# Editing a helical minibinder against a Nocardia zinc finger protein

The starting design is an 84-residue minibinder with four helices, and its target is a CGNR zinc finger domain-containing protein from Nocardia. Every structure here is a computed model, and every change in binding is a prediction, not a measurement.

Target sequence: MTMEGRPEPVQQLVAFINTRHCPDGDDVLADGRAPGWLATWLGRDDAELSVEPDALLALRNLREGMRELAAANNGQQSDTDVIQGAATVLASAPVILQLGDNQQGPHLVADSAADPARHAVAAVAQSYLTVRASGDWARVKSCAAADCRWVYFDTSRNRSRRWCDMTNCGNRAKNRTWRERVRSGEHAD

Starting binder: SPEELLRRFRHLLFKAENSYDAFAAEYFARKAVKIAKKYVKKNGGNLSDFLKEIKDALIKSLKNYNAIQAKFIEKLIKEIEKKI

Predicted starting complex, target first:
């Protein structure tokens, strides 16, 4: 699943996590858009793809736990119950190691009989392991602005970027901190 | 405030441009259109200038997509171009 049908693991993972369009709460995995999104994300041209409501809930739980892990990469406090929710989904979704070929190499897949949601869980697991093995996981972050939380890939040299958009989210966060210091009396004239 | 509407507009464009997912890009682009219309209604200005910015963000996002998603976004770009 690249631009030519092979996946970019970071892009795959970030796209999955951002199916909840923060901060507005619009959630592609919570309405009738979910089958179409899964088909495009999995690279399947399957107009009849269907997903059970319980399977969509599991995908949302996996997504939120991954977002919490990305928040931890950005120094944010993590909700361990939310992370455990993702771990439970992963633990219930067996994967099969395929050796692949010279083009693909070894990779993890769901059972061939598995439904689309199980294939999605396997794809998340594969992307996550690949991103961790490359050393890039620490760069996958949830925006530090409390009213944003968009997940992004930190391309900065020192892995020090804290906001998805410095000219917006960063400036708002700095302005709020300054006003809080003024209110508390820390800013004396 | 006009400043807050412009800030929201620019952030929506940033998300549309830097999305790895065509559904997200469409969501943010359409929301940016709504914000632009609200801004122009209240404060004046040229809606076409805002639409050109949205189009440019979507064009930049094309590098992020497989062929299926790119075709989807190209149709959205053409829709926006008709309104400029």
């Amino acid at each position: 699943m690249t631009m030519e049908g092979r996946p970019e693991p970071v892009q795959q993972l970030v796209a999955f996590i951002n199916t909840r369009h923060c901060p507005d709460g619009d959630d592609v995995l919570a309405d009738g858009r979910a089958p179409g999104w899964l088909a495009t994300w999995l690279g399947r041209d399957d107009a009849e793809l269907s997903v059970e409501p319980d399977a969509l809930l599991a995908l949302r739980n996996l997504r939120e736990g991954m977002r919490e892990l990305a928040a931890a990469n950005n120094g944010q406090q993590s909700d361990t119950d939310v992370i455990q929710g993702a771990a439970t989904v992963l633990a219930s979704a067996p994967v099969i190691l395929q050796l692949g070929d010279n083009q693909q190499g070894p990779h993890l897949v769901a059972d061939s009989a598995a439904d689309p949601a199980r294939h999605a869980v396997a794809a998340v697991a594969q992307s996550y392991l690949t991103v961790r093995a490359s050393g890039d996981w620490a760069r996958v972050k949830s925006c530090a602005a409390a009213d944003c939380r968009w997940v992004y890939f930190d391309t900065s040299r020192n892995r020090s970027r804290r906001w998805c958009d410095m000219t917006n989210c960063g400036n708002r966060a700095k302005n709020r901190t300054w006003r809080e210091r003024v209110r508390s009396g820390e800013h004396a004239d | 405030s006009p400043e807050e509407l412009l800030r929201r507009f620019r952030h929506l464009l940033f998300k549309a441009e830097n999305s790895y997912d065509a559904f997200a890009a469409e969501y943010f682009a359409r929301k940016a259109v709504k914000i632009a219309k609200k801004y122009v209604k209240k404060n004046g200005g040229n809606l076409s200038d805002f639409l050109k910015e949205i189009k440019d963000a979507l064009i930049k996002s094309l590098k992020n997509y497989n062929a299926i998603q790119a075709k989807f976004i190209e149709k959205l770009i053409k829709e926006i171009e008709k309104k400029i």

The binder leans on the target mainly with its first two helices. On helix 1, Arg7, His11 and Phe14 cover the target's Cys164, Asp165, Asn168 and Arg172, while Lys15 reaches the target's Cys22 and Trp150. In the loop that follows, Tyr20 and Asp21 meet the target's Gln11, Val14, Ala15 and Trp37.

On helix 2, Phe23 lies against the target's Gly36 and Trp37. The binder's Ala24, Tyr27 and Phe28 gather around the target's His21, and its Lys31 forms a salt bridge with the target's Asp24.

Each candidate is made from the current lead, the best design so far, and compared with it. Edits use binder numbering.

## Around the target's His21 and Trp150

What happens when R10L/K15F/N66V puts hydrophobic side chains at polar positions? The candidate is predicted to bind far worse, and it docks differently. Lys15 had hydrogen-bonded to the backbone of the target's Cys22 and rested on Trp150, whereas Phe15 ends up by the target's Glu8 and Gln11. Val66, at a formerly peripheral loop position, now meets the target's His21, Asp26 and Trp150. Position 10 has no lasting contact either way. Losing the lysine may unsettle the original arrangement, but the edits cannot be separated. The starting design remains the lead.

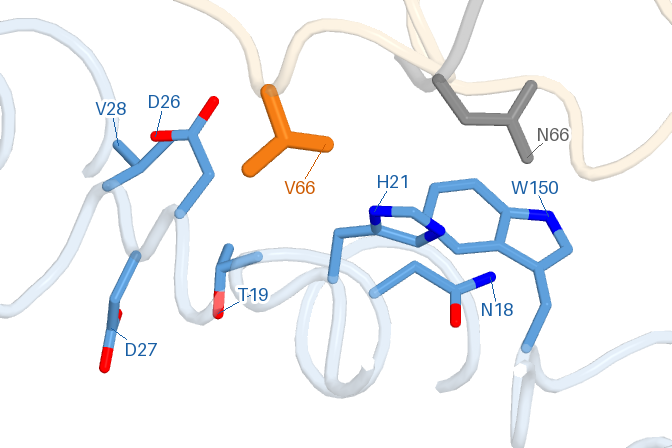
N66V near the target's His21, Asp26 and Trp150, with the old binder overlaid on the new pose; the old side chain is gray, the new one orange and the target's residues blue. Dashes in these pictures mark polar contacts in a single prediction; the description keeps to bonds found in a majority of the models.

How does L5E/A24S/Y65F fare? It is predicted to bind better. Ala24 simply rested against the target's His21, and Ser24 keeps that contact while adding a hydrogen bond. The binder's Tyr20 also picks up the target's Ala15. Position 5 stays off the interface, and position 65 only grazes the target's Met3. A small hydroxyl beside a histidine ring is a plausible source of the gain, though it is not tested alone. This candidate becomes the current lead, carrying all three edits forward.

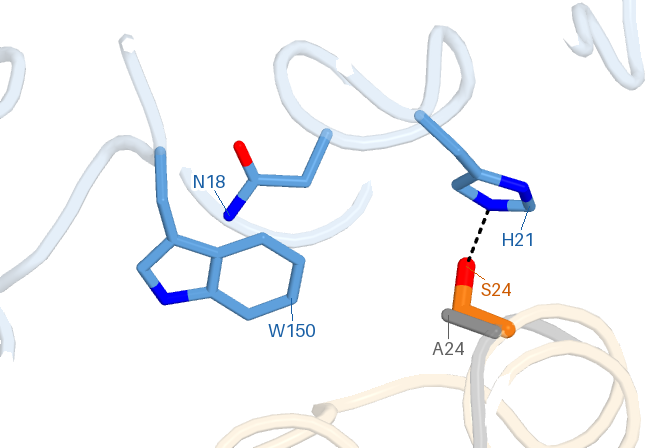
A24S beside the target's Asn18, His21 and Trp150.

What about K31E/K63G/F65Y, which swaps out two lysines and restores a tyrosine? These edits are predicted to diminish binding sharply. Lys31 had paired with the target's Asp24, and Glu31, now sharing that residue's charge, finds no partner. Gly63 gives up the lysine's contact with the target's Glu4, and glycine may also weaken helix 3. Tyr65 stays marginal. The broken salt bridge is a likely contributor, and a new hydrogen bond from the binder's Asn66 to the backbone of the target's Thr40 does not compensate. The edits are dropped.

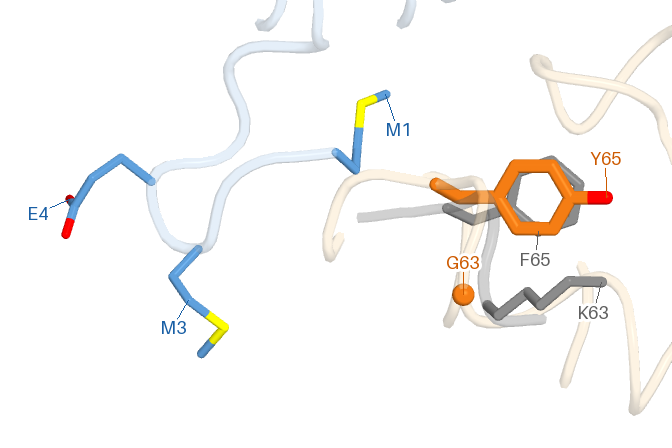
K63G and F65Y near the target's Met1, Met3 and Glu4.

Where does H11I/Y27T/K63F leave the design? It is predicted to bind worse, so the lead stands. His11 touched the target's Asp165 and Asn168, but nonpolar Ile11 keeps only Asn168. Thr27 still meets the target's His21 and hydrogen-bonds to Arg33, yet it loses the tyrosine's contact with Asp26 and its hydrogen bond to Asp24. Phe63 moves from the target's Glu4 to Met3. Both the first two edits pull away from target aspartates, and either could explain the decline.

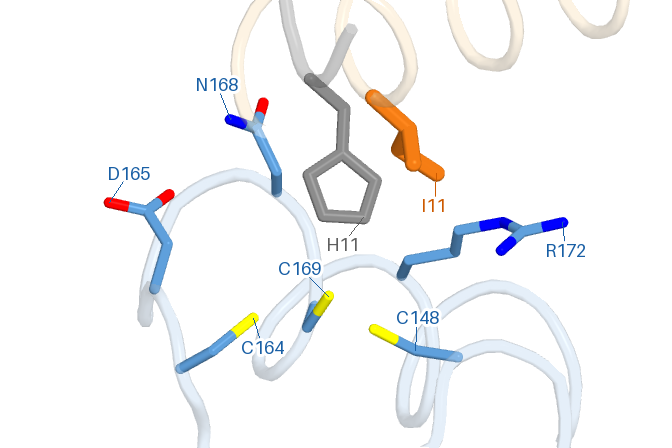
H11I among the target's Cys164, Asp165, Asn168 and Arg172.

Does the extra methyl group of S24T matter? Predicted binding is about the same. Like serine, Thr24 sits against the target's His21 and hydrogen-bonds to it, which suggests that either small hydroxyl side chain suits this spot. The lead keeps serine.

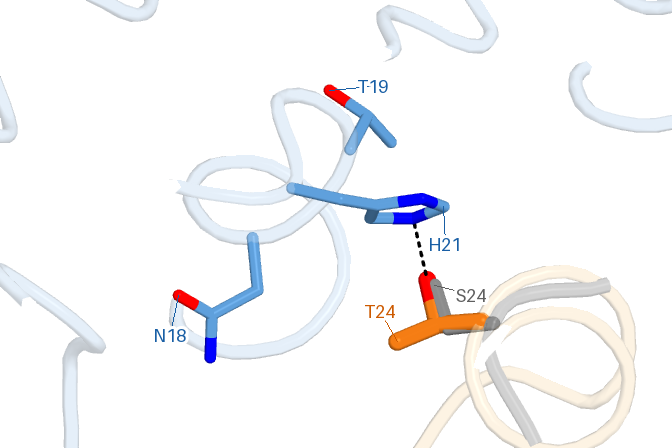
S24T next to the target's Asn18, Thr19 and His21.

## The connecting loop and helix 2

What comes of Y20F/K63I/I68V? The combination is expected to make little difference and is not kept. Phe20 loses the tyrosine's hydrogen bond and contact with the target's Arg6, but still covers Gln11, Val14 and Ala15. Ile63 and Val68 give up contacts with the target's Glu4 and Asp45, respectively, and only skim the surface. Unless the edits offset one another, the hydroxyl at position 20 and these outlying contacts seem dispensable.

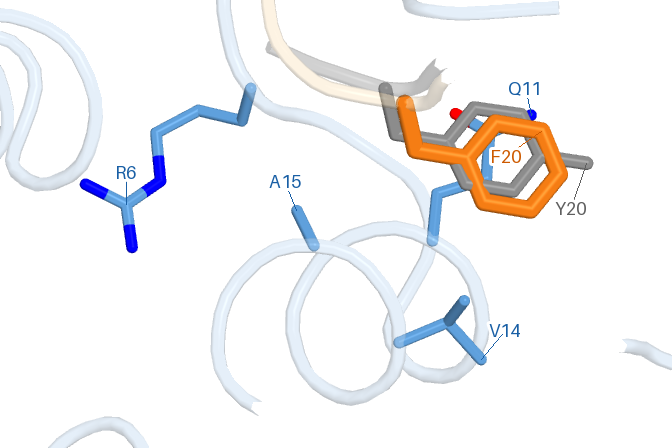
Y20F with the target's Arg6, Gln11, Val14 and Ala15.

And S19Y/Y27L/F28L, which adds a ring to the loop and takes two from helix 2? This candidate is predicted to bind far worse and is discarded. Its placement on the target is too uncertain for new contacts to be read. In the lead, Tyr27 and Phe28 flank the target's His21, with Phe28 also touching Trp150, while Ser19 just brushes Trp150. Leucines may be poor substitutes for those flat rings, or Tyr19 may crowd the site.

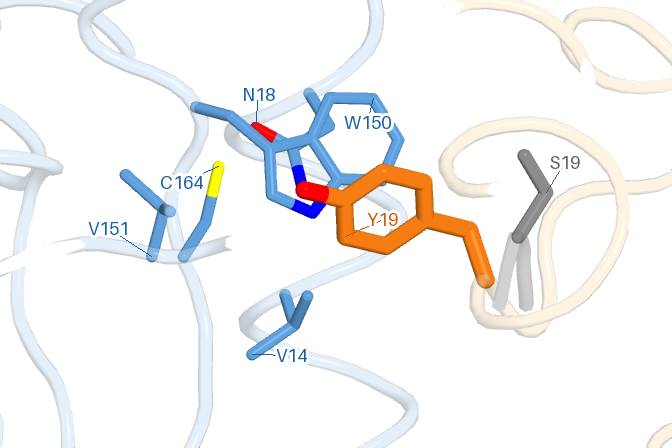
S19Y, with the variant overlaid on the earlier design's pose, near the target's Val14, Asn18 and Trp150.

Does V33I, a slightly larger side chain on helix 2, change anything? Binding is predicted to hold roughly level. Neither residue has a consistent contact with the target. The binder's Asn66 gains a hydrogen bond to the backbone of the target's Thr40, with no evident benefit. Val33 stays.

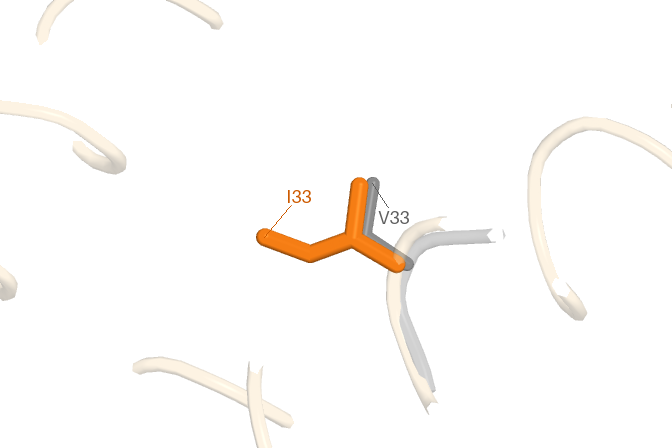
V33I, with no target residue close enough to be drawn.

## Helix 1 and the patch around the target's Asn168

What does removing a positive charge with R8Q do? It is expected to neither help nor hurt appreciably. Arg8 only grazed the target's Asn168, and Gln8 loses even that, so there was probably little at stake. The lead is unchanged.

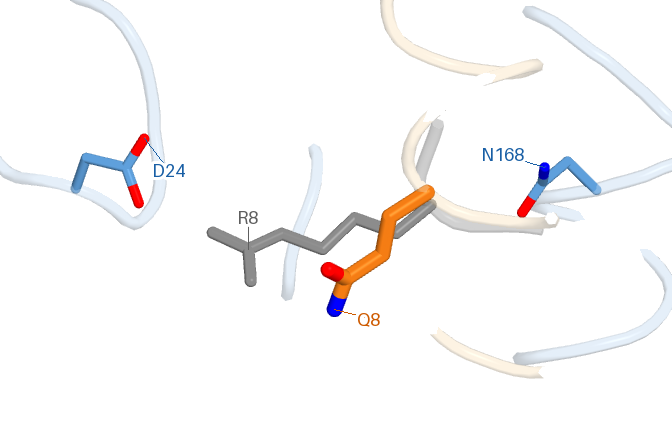
R8Q near the target's Asp24 and Asn168.

How about reversing the charge next door with R7E? The candidate is predicted to bind about as well as the lead. Glu7 loses the arginine's side-chain contact with the target's Asn168 but keeps the backbone hydrogen bond to it. That bond does not require a particular side chain, which may explain the tolerance. Arg7 is retained.

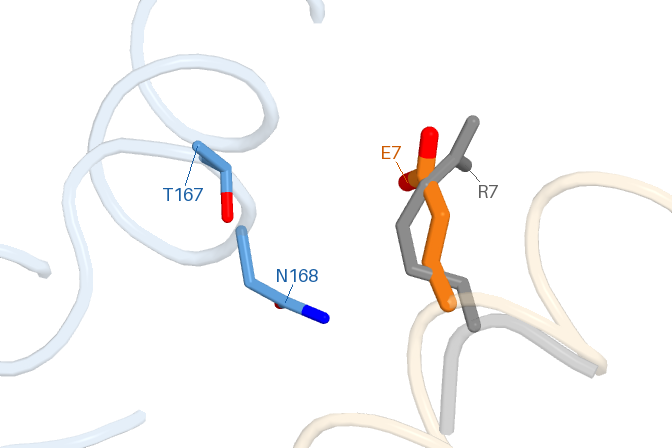
R7E beside the target's Thr167 and Asn168.

How do the conservative swaps of R8K/F14L/F23Y play out? They are expected to hurt binding badly. Phe14 covered the target's Cys164 and Asp165, while Leu14 reaches only Asp165. Phe23 lay across the target's Arg33, Gly36 and Trp37, while Tyr23 keeps only Trp37. Lys8 makes no lasting contact.

Elsewhere, the binder's Ser24 fits less closely against the target's His21, although its His11 and Asn66 gain hydrogen bonds. The likeliest reading is that one or both phenylalanine sites are particular about shape. None of these edits is kept.

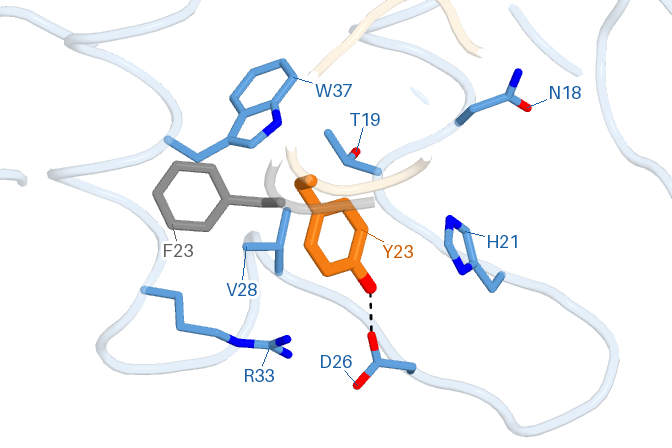
F23Y near the target's Val28, Arg33 and Trp37.

## The periphery

What is the effect of F72R on helix 4? This edit is predicted to boost binding. Neither phenylalanine nor arginine touches the target consistently, so the contacts do not explain the gain. Trading a greasy ring for a charged side chain might suit the binder's own surface, but that is conjecture. The candidate becomes the current lead, with Arg72 joining the earlier edits.

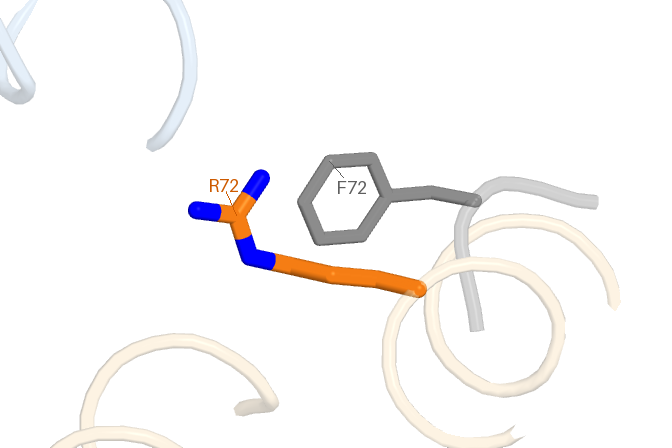
F72R, with no target residue near enough to be shown.

Does P2A, at the start of helix 1, make a difference? The prediction is for essentially unchanged binding. Position 2 is away from the target with either residue. The binder's Asp21 loses its contact with the target's Ala15, apparently at little cost. The lead keeps its proline.

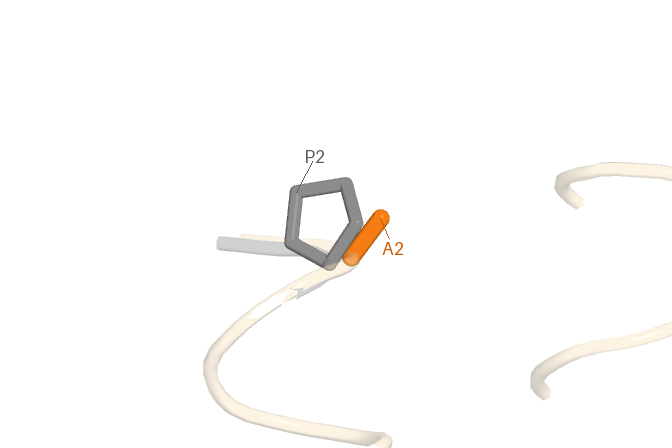
P2A, with no target residue within drawing range.

What follows from L6F/R10Q/N64S? The trio is expected to hurt binding and is set aside. Position 6 remains off the interface, Gln10 newly brushes the target's Asn168, and Ser64 skims the target's Gln11 as the asparagine did. The binder's Arg7 loses its close contact with Asn168, but R7E gave that up without a predicted penalty. The contacts offer no clear explanation.

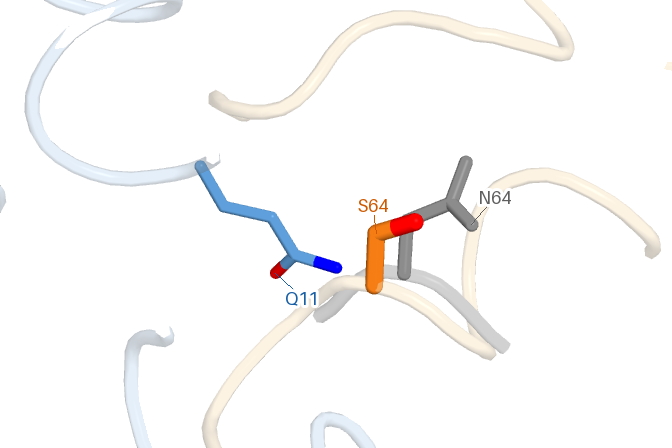
N64S near the target's Gln11.

## The target-facing stretch of helix 2

What if A22D adds a negative charge near the start of helix 2? Predicted binding hardly moves. Ala22 had no regular partner, and Asp22 only grazes the target's Thr40. The binder's Asp21 and Gln69 lose contacts with the target's Ala15 and Thr40, respectively. Position 22 seems to lie at a forgiving edge, and the lead stays as it is.

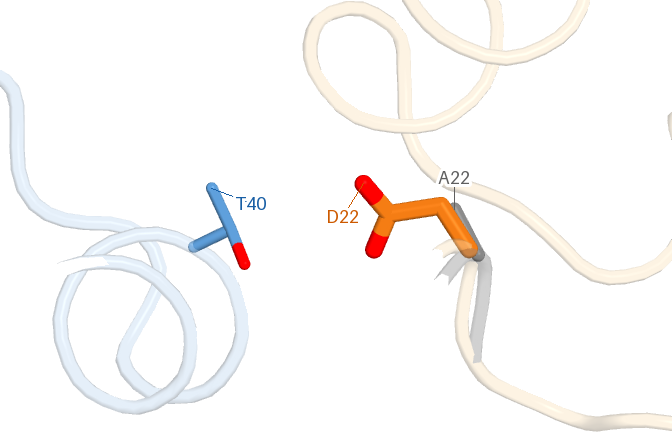
A22D near the target's Thr40.

How does Y27K fare beside the target's Asp24 and Asp26? It is predicted to bind worse. Lys27 keeps the tyrosine's contacts with the target's His21 and Asp26 and forms salt bridges to both aspartates. However, the binder shifts: its Phe23 leaves the target's Gly36 and its Ser24 loosens against His21, while its Asn66 and Ile68 engage the target's Thr40.

Because this edit comes alone, it suggests that the rigid tyrosine ring seats helix 2 in a way that a flexible lysine cannot, even with complementary charge. Tyr27 stays.

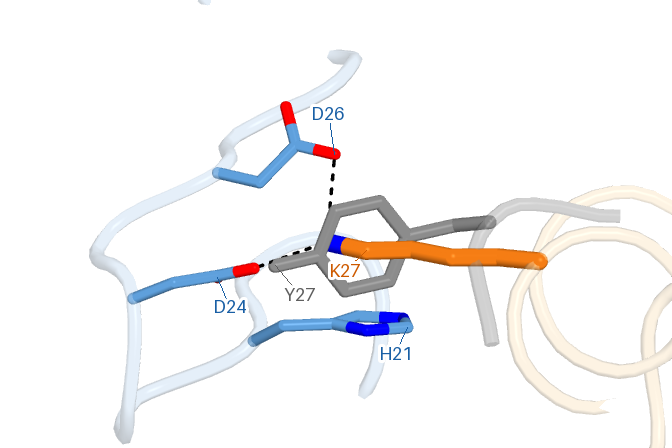
Y27K with the target's His21, Asp24 and Asp26.

## What this target wants from a binder

The best design overall carries L5E/A24S/Y65F/F72R and is predicted to bind far better than the starting design, with a confidently modelled interface.

Final binder: SPEEELRRFRHLLFKAENSYDAFSAEYFARKAVKIAKKYVKKNGGNLSDFLKEIKDALIKSLKNFNAIQAKRIEKLIKEIEKKI

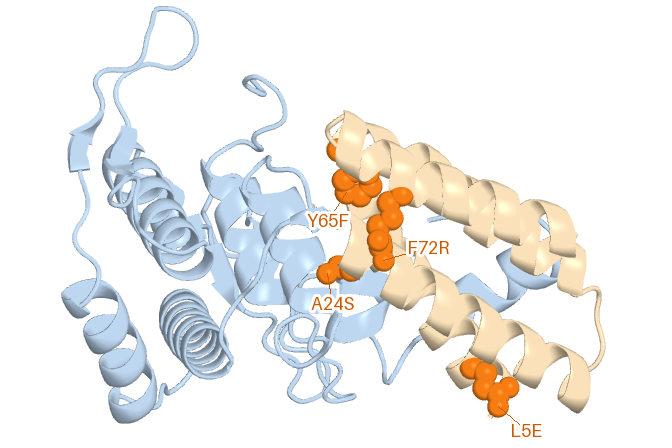
The whole final complex, with the target pale blue, the binder pale orange and the side chains that differ from the start as orange spheres.

The predictions favor a binder that surrounds the target's His21 with a small hydroxyl side chain at position 24, serine or threonine, and aromatic rings at 27 and 28. Tyr27, which also hydrogen-bonds to the target's Asp24, has the most direct support. An aromatic at position 20, tyrosine or phenylalanine, covers the target's Gln11, Val14 and Ala15, and the unedited Asp21 hydrogen-bonds to the target's Trp37.

They also favor keeping Phe14 by the target's Cys164, Phe23 by its Trp37, polar His11 by its Asp165, Lys15 by its Trp150 and positive Lys31 opposite its Asp24. These preferences, like that for Phe28, rest on grouped edits and are less certain. Away from the interface, arginine is favored over phenylalanine at position 72, while binder positions 2, 7, 8, 22 and 33 tolerate the substitutions tried.

The changes to avoid, on these predictions, are shrinking the aromatic side chains at the interface, making positions 11 or 15 hydrophobic, placing an acid opposite the target's Asp24, and giving up the ring of Tyr27 for extra salt bridges.